Biochemist: The target is an OmpR/PhoB-type domain-containing protein from the Terrabacteria group.

Target sequence: MSEKNVLFMARTTRFHDFARTLTSTMGVEVYAATPDSPNATHDFDLLILDVDGLRNDRLDHIAKWLDGRGSIPMLLIADEDALASLRIPSRARVDFICSGATELELEIRARRLMGEEDPFAGDDILTVDGMTINLATYQVYLDDEPVDLTLMEYSLLSFLATHPNRAYSREVLLHRVWGFEYCGGTRTVDVHIRRIRSKIGPQIAAHITTVRGVGYLFKE

Starting binder: QGPEVKLTPELIEEIRRYFSRLKTEADLRRGRAELEAKRAAATDPQDKGTYSLMITQIEHRLEKLQ

Structure prediction before any mutation:
């Protein structure tokens, strides 16, 4: 998947944290420019334009400049007052967000305009009898009721359930789930297995098999 | 038996935001290395546990690519 570039135009610096957020959440390169003298030293796949302080003649100029560079989408940061007073450019690929929009809203709208989807969405549900493990939301349900697991209990259960029918020693589980730096003993694994079995009930717990002299296995 | 680390809605959203920017195998490998370094440097058990969960998820995604 090719990297995407974003040009961010604003008269103020109040949206610099937005630019840093885009870099960290979407992995895009973000370049800044002023709406007063539009230029770009790099090709880009999206223009984000803060319309604060802009009048219609400036917005029209930016839109014409952008149209001269191809079919690049535009995301406007514009509150309702600006939307009511500005003539939004008539183009196929434009969208809006408010200045108070969340990081998630910004990400979704930018991805949609750039035509990108999350490549890992949609394959994240494991079902074992009446238990459902959601690998995307880190939630476990038993007969549609949430199971309150700690972070490490979830991590161990989900590791075993995604590696079924393989016996893992306590030492391997400790290193794969807790990490090589972990200084605790392998009894940590036994304690967590016991807690998991208690929380998921005896029918589901039977899938977590103790292999004597070896370790643990999740049997499908 | 230290305090248990909870998977709160706020923590889940933070983790989901992190994973939304991992698009390629190279992104996953870079993310794993970054999280391993953060886990090694962290002193808070909640942070260590969080980084471990995220590393496990990266490893699962890497396994699916093979």
């Amino acid at each position: 998947m090719s990297e995407k570039n974003v040009l961010f135009m604003a008269r103020t610096t109040r949206f610099h944290d937005f630019a840093r957020t885009l870099t960290s959440t979407m992995g895009v390169e973000v370049y800044a420019a002023t709406p007063d003298s539009p230029n770009a030293t790099h090709d880009f796949d999206l223009l984000i334009l803060d319309v604060d302080g802009l009048r219609n003649d400036r917005l029209d100029h930016i839109a014409k400049w952008l149209d001269g560079r191809g079919s690049i989408p535009m995301l406007l940061i514009a509150d309702e007052d600006a939307l009511a007073s500005l003539r939004i450019p008539s183009r196929a690929r434009v969208d809006f967000i408010c200045s108070g929009a969340t990081e998630l809203e910004l990400e979704i709208r930018a991805r949609r305009l750039m035509g990108e989807e999350d490549p890992f969405a949609g394959d994240d549900i494991l079902t074992v009898d009446g238990m459902t493990i959601n690998l995307a939301t880190y939630q476990v349900y038993l007969d549609d009721e949430p199971v309150d697991l700690t972070l490490m209990e979830y991590s161990l259960l989900s590791f075993l359930a995604t590696h079924p029918n393989r016996a893992y020693s306590r030492e391997v589980l400790l290193h794969r789930v807790w990490g090589f730096e972990y200084c605790g003993g392998t009894r940590t694994v036994d304690v967590h297995i016991r807690r998991i079995r208690s929380k998921i009930g005896p029918q589901i717990a039977a899938h977590i098999t103790t292999v004597r002299g070896v370790g643990y296995l999740f049997k499908e | 038996q230290g305090p248990e680390v909870k998977l709160t809605p706020e923590l889940i959203e933070e983790i989901r935001r992190y994973f939304s920017r991992l698009k390629t195998e190279a992104d996953l490998r870079r993310g794993r290395a970054e999280l391993e370094a953060k886990r090694a440097a962290a002193t808070d058990p909640q942070d260590k546990g969080t980084y471990s969960l995220m590393i496990t998820q990266i490893e699962h995604r890497l396994e699916k690519l093979q």

Structural biologist: Every structure and outcome here is computed rather than measured.

Biochemist: The first step is I12V in the binder. Does it bind better or worse than the starting design?

Structural biologist: Neither, the prediction is about the same. In helix 1, valine rests against target T137 and Y138 just as isoleucine does, so the extra carbon seems dispensable. The starting design remains the running best.

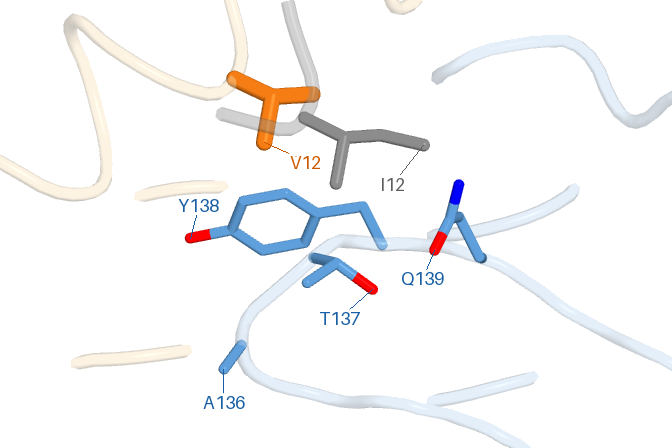
I12V near target T137 and Y138, with the old side chain gray, the new one orange and target residues blue. These views use one predicted model apiece and draw its polar contacts as dashes; the text goes by what most predictions agree on, which may be fewer bonds.

Biochemist: After H60Y, does the binder hold on more or less avidly?

Structural biologist: More avidly, the prediction suggests. Histidine in helix 3 touches target T162, while tyrosine also reaches L135. The larger ring probably covers more nonpolar surface. H60Y enters the running best.

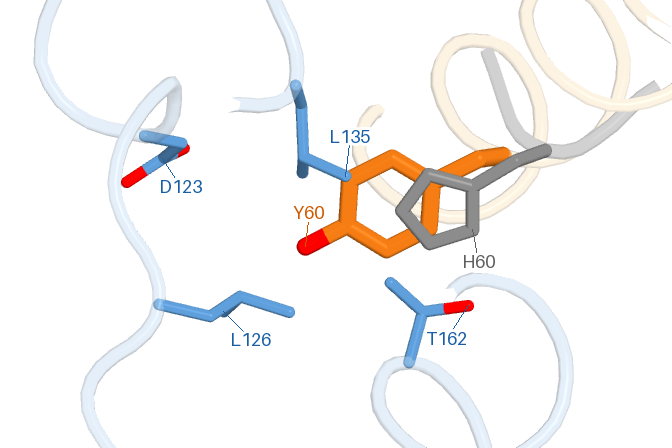
H60Y with target L135 and T162.

Biochemist: Can I order E4A without worrying about losing binding?

Structural biologist: No, predicted binding drops. This glutamate in the N-terminal loop lies against target T150 and forms a salt bridge with R195. Alanine has no charge and only grazes T150, and binder S52 loses its packing against target W178. Both reach and charge may matter, and E4 stays.

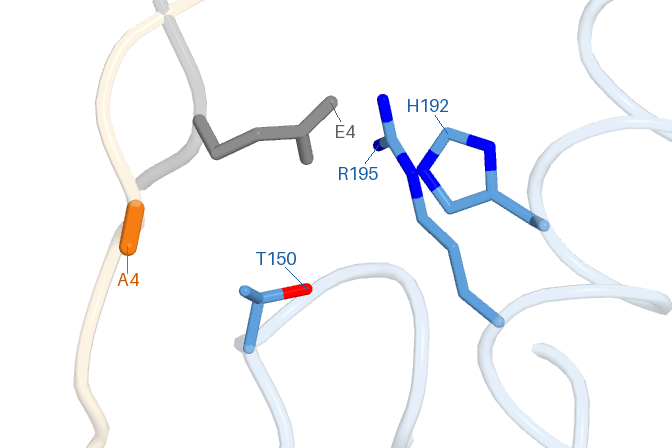
E4A with target T150, H192 and R195.

Biochemist: Does F19Y with Y60I weaken the interaction?

Structural biologist: Yes, the predicted loss is large, and the binder has no reliable placement. F19 in helix 1 only brushes target Y138, whereas binder Y60 covers target L135 and T162. Losing that ring is a plausible cause, but the mutations aren't separated. Neither is kept.

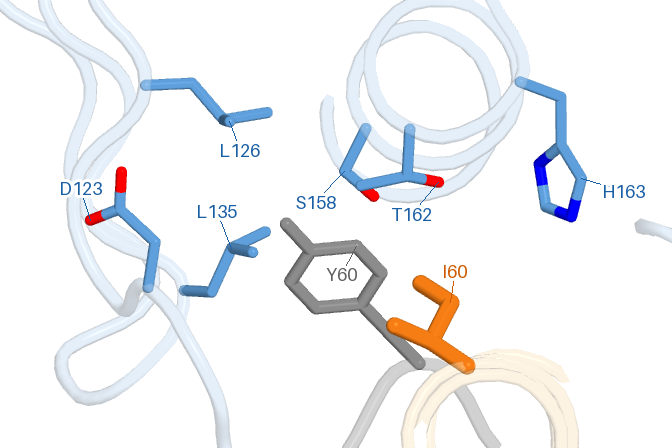
Y60I with target L135, S158, T162 and H163.

Biochemist: Does combining L7Y, D27Q and L28F improve or worsen binding?

Structural biologist: It worsens predicted binding severely, leaving the docking uncertain. Beforehand, loop residue L7 nestles against target Y138, L151 and Y154. In helix 2, D27 hydrogen-bonds to the backbone of target S71, and L28 meets target F120. Larger side chains could crowd any of these sites, and all three are dropped.

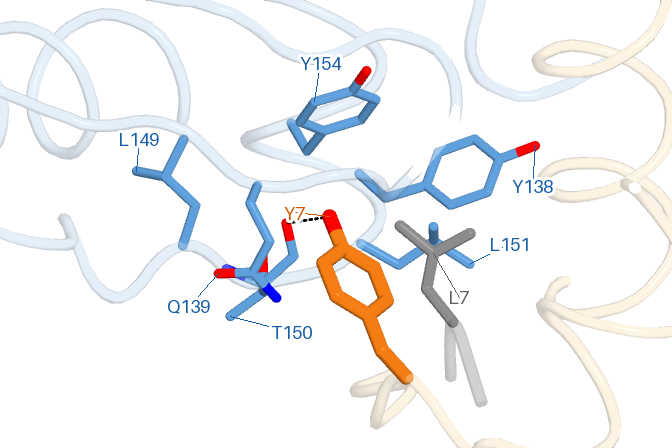
L7Y with target Y138, L151 and Y154.

Biochemist: I'm considering G2E with V5I. Is that better or worse than the running best?

Structural biologist: Better, as modelled. Both sit in the N-terminal loop. Glycine has no steady partner, and glutamate just skims target Y182. Isoleucine keeps valine's backbone hydrogen bond and packing with target L151. Its extra bulk may fit more snugly, but the contacts don't reveal which mutation helps. Both carry forward.

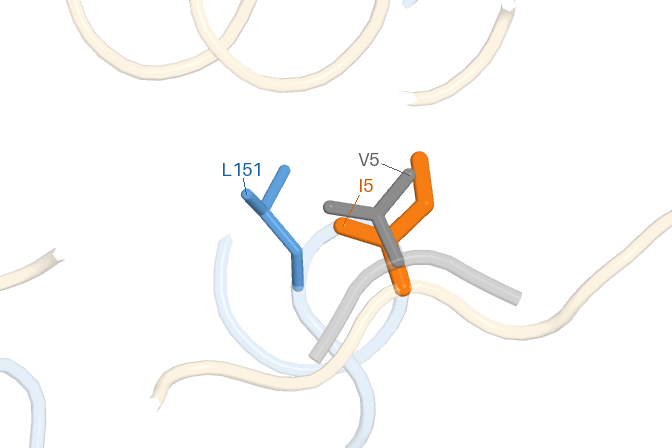
V5I with target L151.

Biochemist: Is binding more or less avid after S52H?

Structural biologist: Far less avid in the prediction, which no longer settles on a position for the binder. This helix 3 serine sits against target W178 and hydrogen-bonds to its backbone. A bulky ring probably cannot fit so near the main chain. Serine stays.

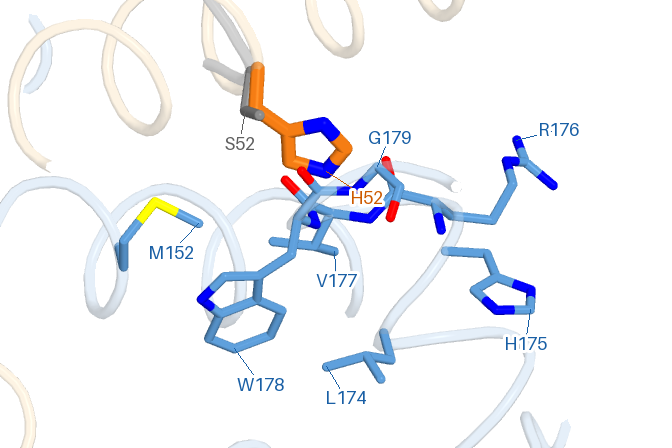
S52H laid onto the earlier design's pose, with target V177, W178 and G179.

Biochemist: Can I order I12R without risking binding?

Structural biologist: Yes, binding is predicted to improve. Isoleucine touches target T137 and Y138. Arginine lies along Y138 and Q139 and hydrogen-bonds to the Y138 backbone, so a long chain with a polar tip seems to suit this spot. Binder E59 loses its salt bridge to target R176, but I12R joins the running best.

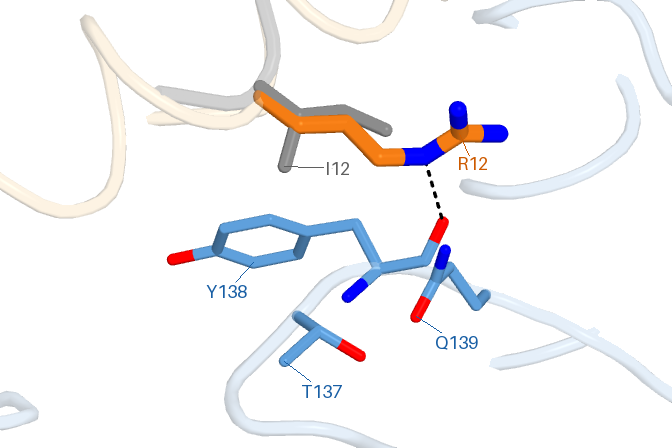
I12R with target T137, Y138 and Q139, the old binder laid onto the new pose.

Biochemist: Does R39Y weaken the interaction?

Structural biologist: No, the computed interaction is essentially unaffected. Arginine in helix 2 pairs with target E181. Tyrosine instead leans on G179 and E181 and hydrogen-bonds to the W178 backbone. Binder K48 picks up the salt bridge, and binder S52 moves its hydrogen bond from target W178 to V177. The exchanges apparently balance, and R39 stays.

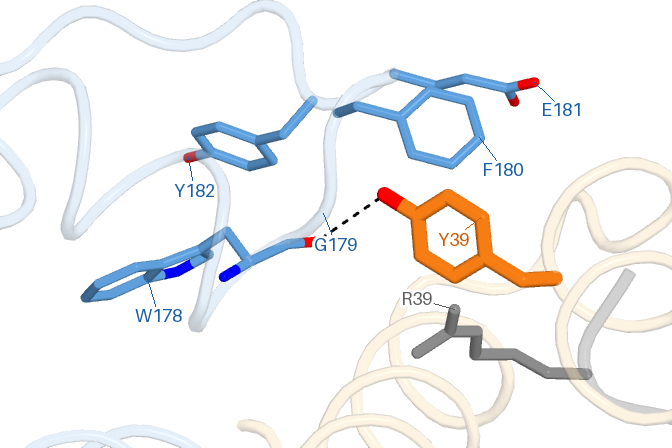
R39Y with target W178, G179 and E181.

Biochemist: Does F19N with L28F improve or worsen binding?

Structural biologist: It worsens it, according to the prediction. Asparagine turns a faint contact with target Y138 into a hydrogen bond, and phenylalanine meets target F120 as leucine does. Those contacts don't explain the loss, though either mutation might disturb the binder's own packing. Neither is kept.

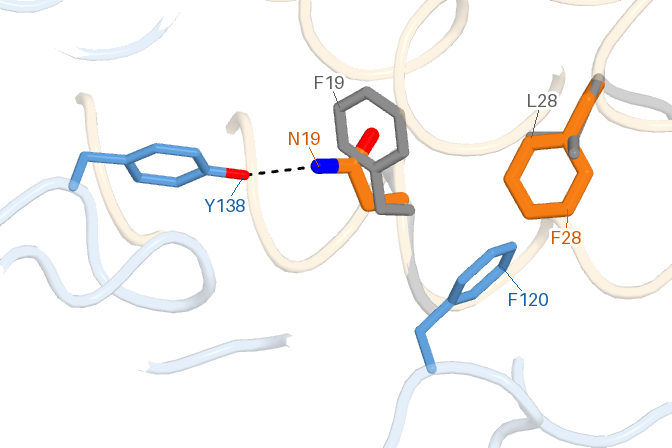
F19N and L28F with target F120 and Y138, the old binder laid onto the new pose.

Biochemist: Would R12V with F19M be better or worse than the running best?

Structural biologist: Neither, it's predicted to be about the same. Valine gives up arginine's backbone hydrogen bond and touches target T137 and Y138, while methionine, like phenylalanine, hardly reaches Y138. Binder E2 gains contacts with target Y182 and H192, and binder Y60 slips off target L135. Compensation is possible, but arginine evidently isn't indispensable. The running best stands.

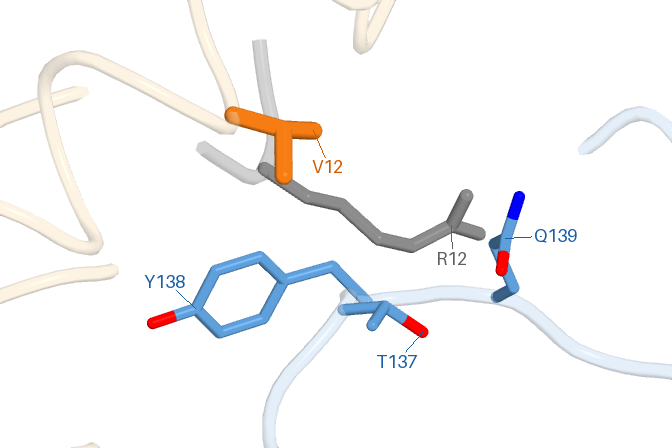
R12V with target T137, Y138 and Q139.

Biochemist: After E4D, S52N and R61K together, is binding more or less avid?

Structural biologist: Much less avid, the model suggests, and the binder shifts. D4 keeps target T150 and pairs with R195, a bridge E4 lacks in this running best. N52 retains the hydrogen bond to target W178 but loses the packing. K61, in helix 3, keeps target F120 and pairs with D124. Meanwhile, binder R39 and E63 lose their salt bridges to target E181 and R176. No single mutation can be blamed, and none is kept.

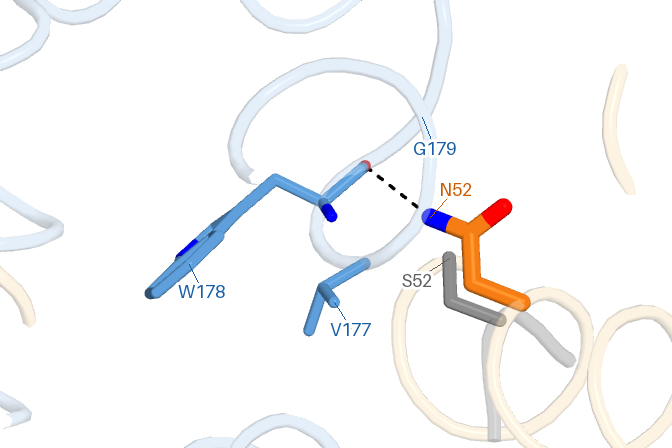
S52N with target V177, W178 and G179.

Biochemist: Can I order L7A without worrying about binding?

Structural biologist: No, expect a large drop. Leucine fits against target L151 and Y154, while alanine scarcely reaches L151. Binder L53 also loses that target leucine, and binder S52 lets go of target W178. L7 appears to be a hydrophobic anchor that seats other residues too, and it stays.

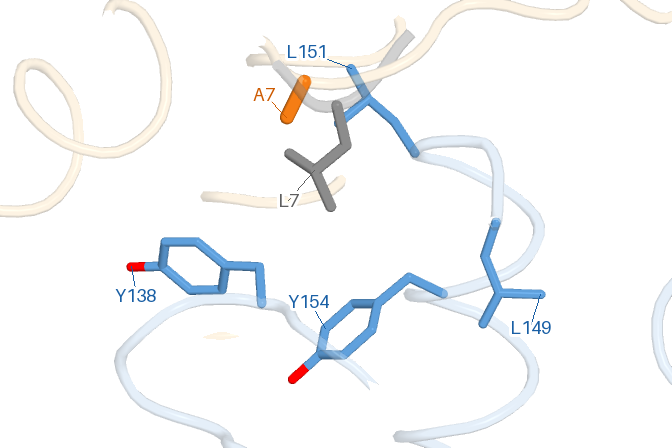
L7A with target L151 and Y154.

Biochemist: Does E2I with L22I weaken the interaction?

Structural biologist: No, predicted binding is essentially unchanged. E2, which here hydrogen-bonds to target W178, gives way to an isoleucine resting on T188 and V191, perhaps an even trade. Loop position 22 only skims target F120 with either side chain. Neither mutation carries forward.

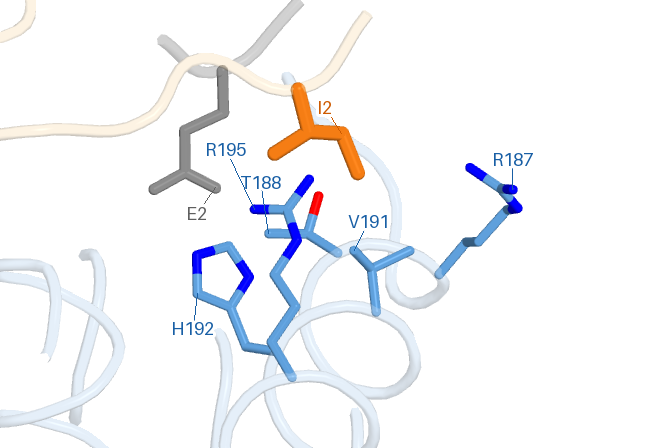
E2I with target T188, V191 and H192, the old binder laid onto the new pose.

Biochemist: Does T24I with E63R improve or worsen binding?

Structural biologist: It greatly worsens predicted binding, and no dependable complex emerges. Loop residue T24 has only a glancing contact with target F120. E63 in helix 3 hydrogen-bonds to target H163 and pairs with R176, so reversing its charge could replace attraction with repulsion. That is the likelier cause, though it isn't isolated. Both are dropped.

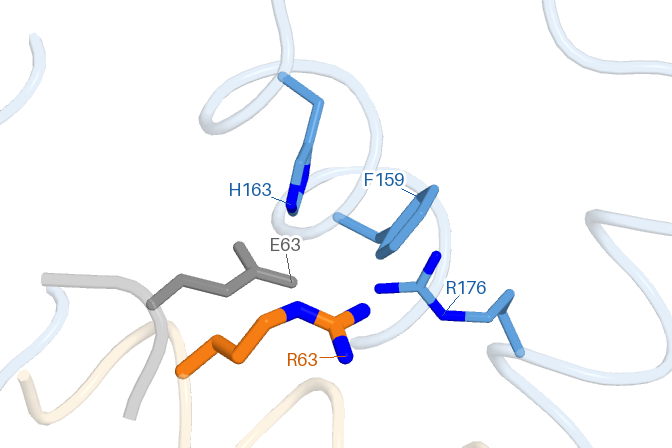
E63R laid onto the earlier design's pose, with target F159, H163 and R176.

Biochemist: What about E2Y, F19M and T56L together, better or worse than the running best?

Structural biologist: Better, by prediction. Tyrosine trades the hydrogen bond to target W178 for packing against T188 and V191, and position 19 stays marginal to target Y138. In helix 3, threonine only grazes target S155, R176 and V177, whereas leucine settles against S155, F159 and V177. Binder R17, R21 and E59 gain salt bridges to target D45, D43 and R176, respectively. Filling that largely nonpolar patch with leucine is an appealing explanation, but no mutation is tested alone. All three join the running best.

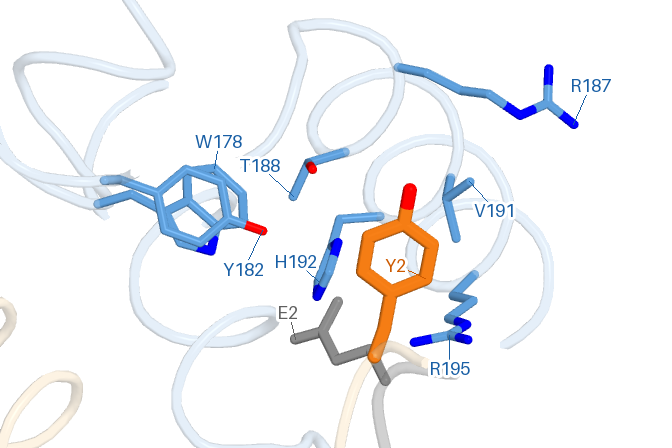
E2Y with target W178, T188 and V191.

Biochemist: Does S52Q make binding more or less avid?

Structural biologist: Less avid, as computed. Glutamine spreads across target V177, W178 and G179, and the backbone hydrogen bond moves from W178 to R176. Binder L56 loses target S155. As with histidine, the larger side chain probably hinders close seating, so serine stays.

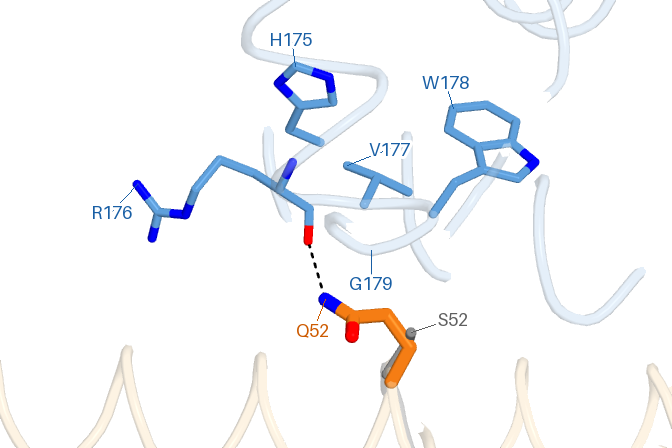
S52Q with target R176, V177, W178 and G179.

Biochemist: Can I order R61K alone without losing binding?

Structural biologist: Yes, predicted binding holds steady. Lysine lies against target F120 as arginine does. The binder shifts, and its R17 and R21 lose their bridges to target D45 and D43, so these seem to contribute little. This also casts suspicion on E4D or S52N in the earlier triple. R61 stays.

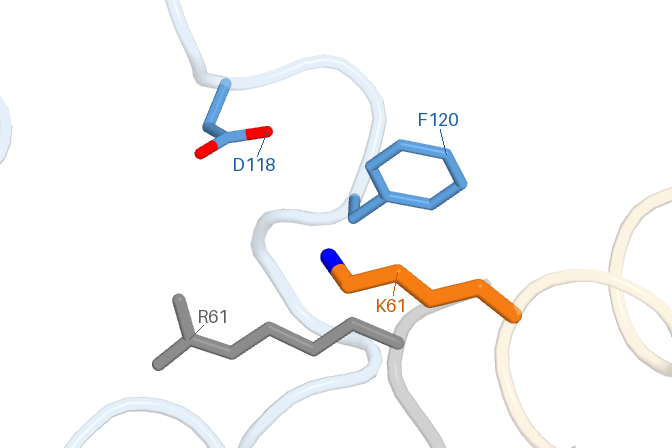
R61K with target D118 and F120.

Biochemist: Which design comes out best overall?

Structural biologist: The one carrying G2Y, V5I, I12R, F19M, T56L and H60Y relative to the start. Its predicted binding is far better, and its interface is confidently modelled.

Final binder: QYPEIKLTPELREEIRRYMSRLKTEADLRRGRAELEAKRAAATDPQDKGTYSLMILQIEYRLEKLQ

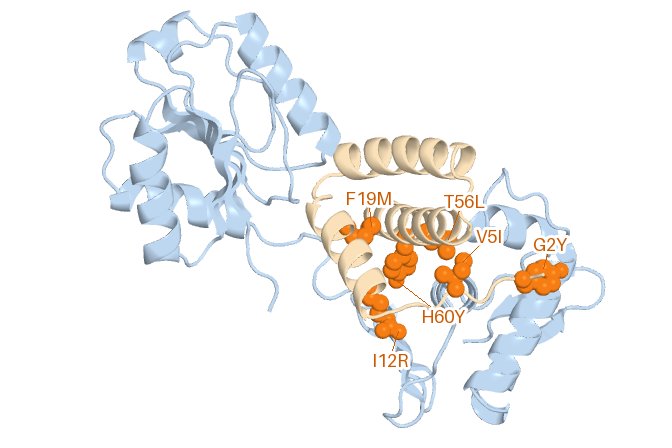
The final complex, with the target pale blue, the binder pale orange and side chains that differ from the start as orange spheres.

Biochemist: So what does this target want from a binder?

Structural biologist: The predictions favor a hydrophobic center around target L151 and Y154, supplied by binder I5, L7 and L53, with a backbone hydrogen bond from position 5. They favor tyrosine at 60, spanning target L135 and T162, and arginine at 12, reaching the backbone of target Y138, though valine there is tolerated alongside F19M. Leucine at 56, against target F159 and V177, and tyrosine at 2, against target T188 and V191, look useful but are supported only in combination.

They also favor a small serine at 52, close to the target W178 backbone, and glutamates at 4 and probably 63, near target R195 and R176. Positions 39 and 61 are more forgiving. The changes to avoid are cutting binder L7 or E4 down to alanine, enlarging S52 and, less certainly, reversing the charge at 63. An added hydrogen bond or salt bridge does not by itself ensure better predicted binding.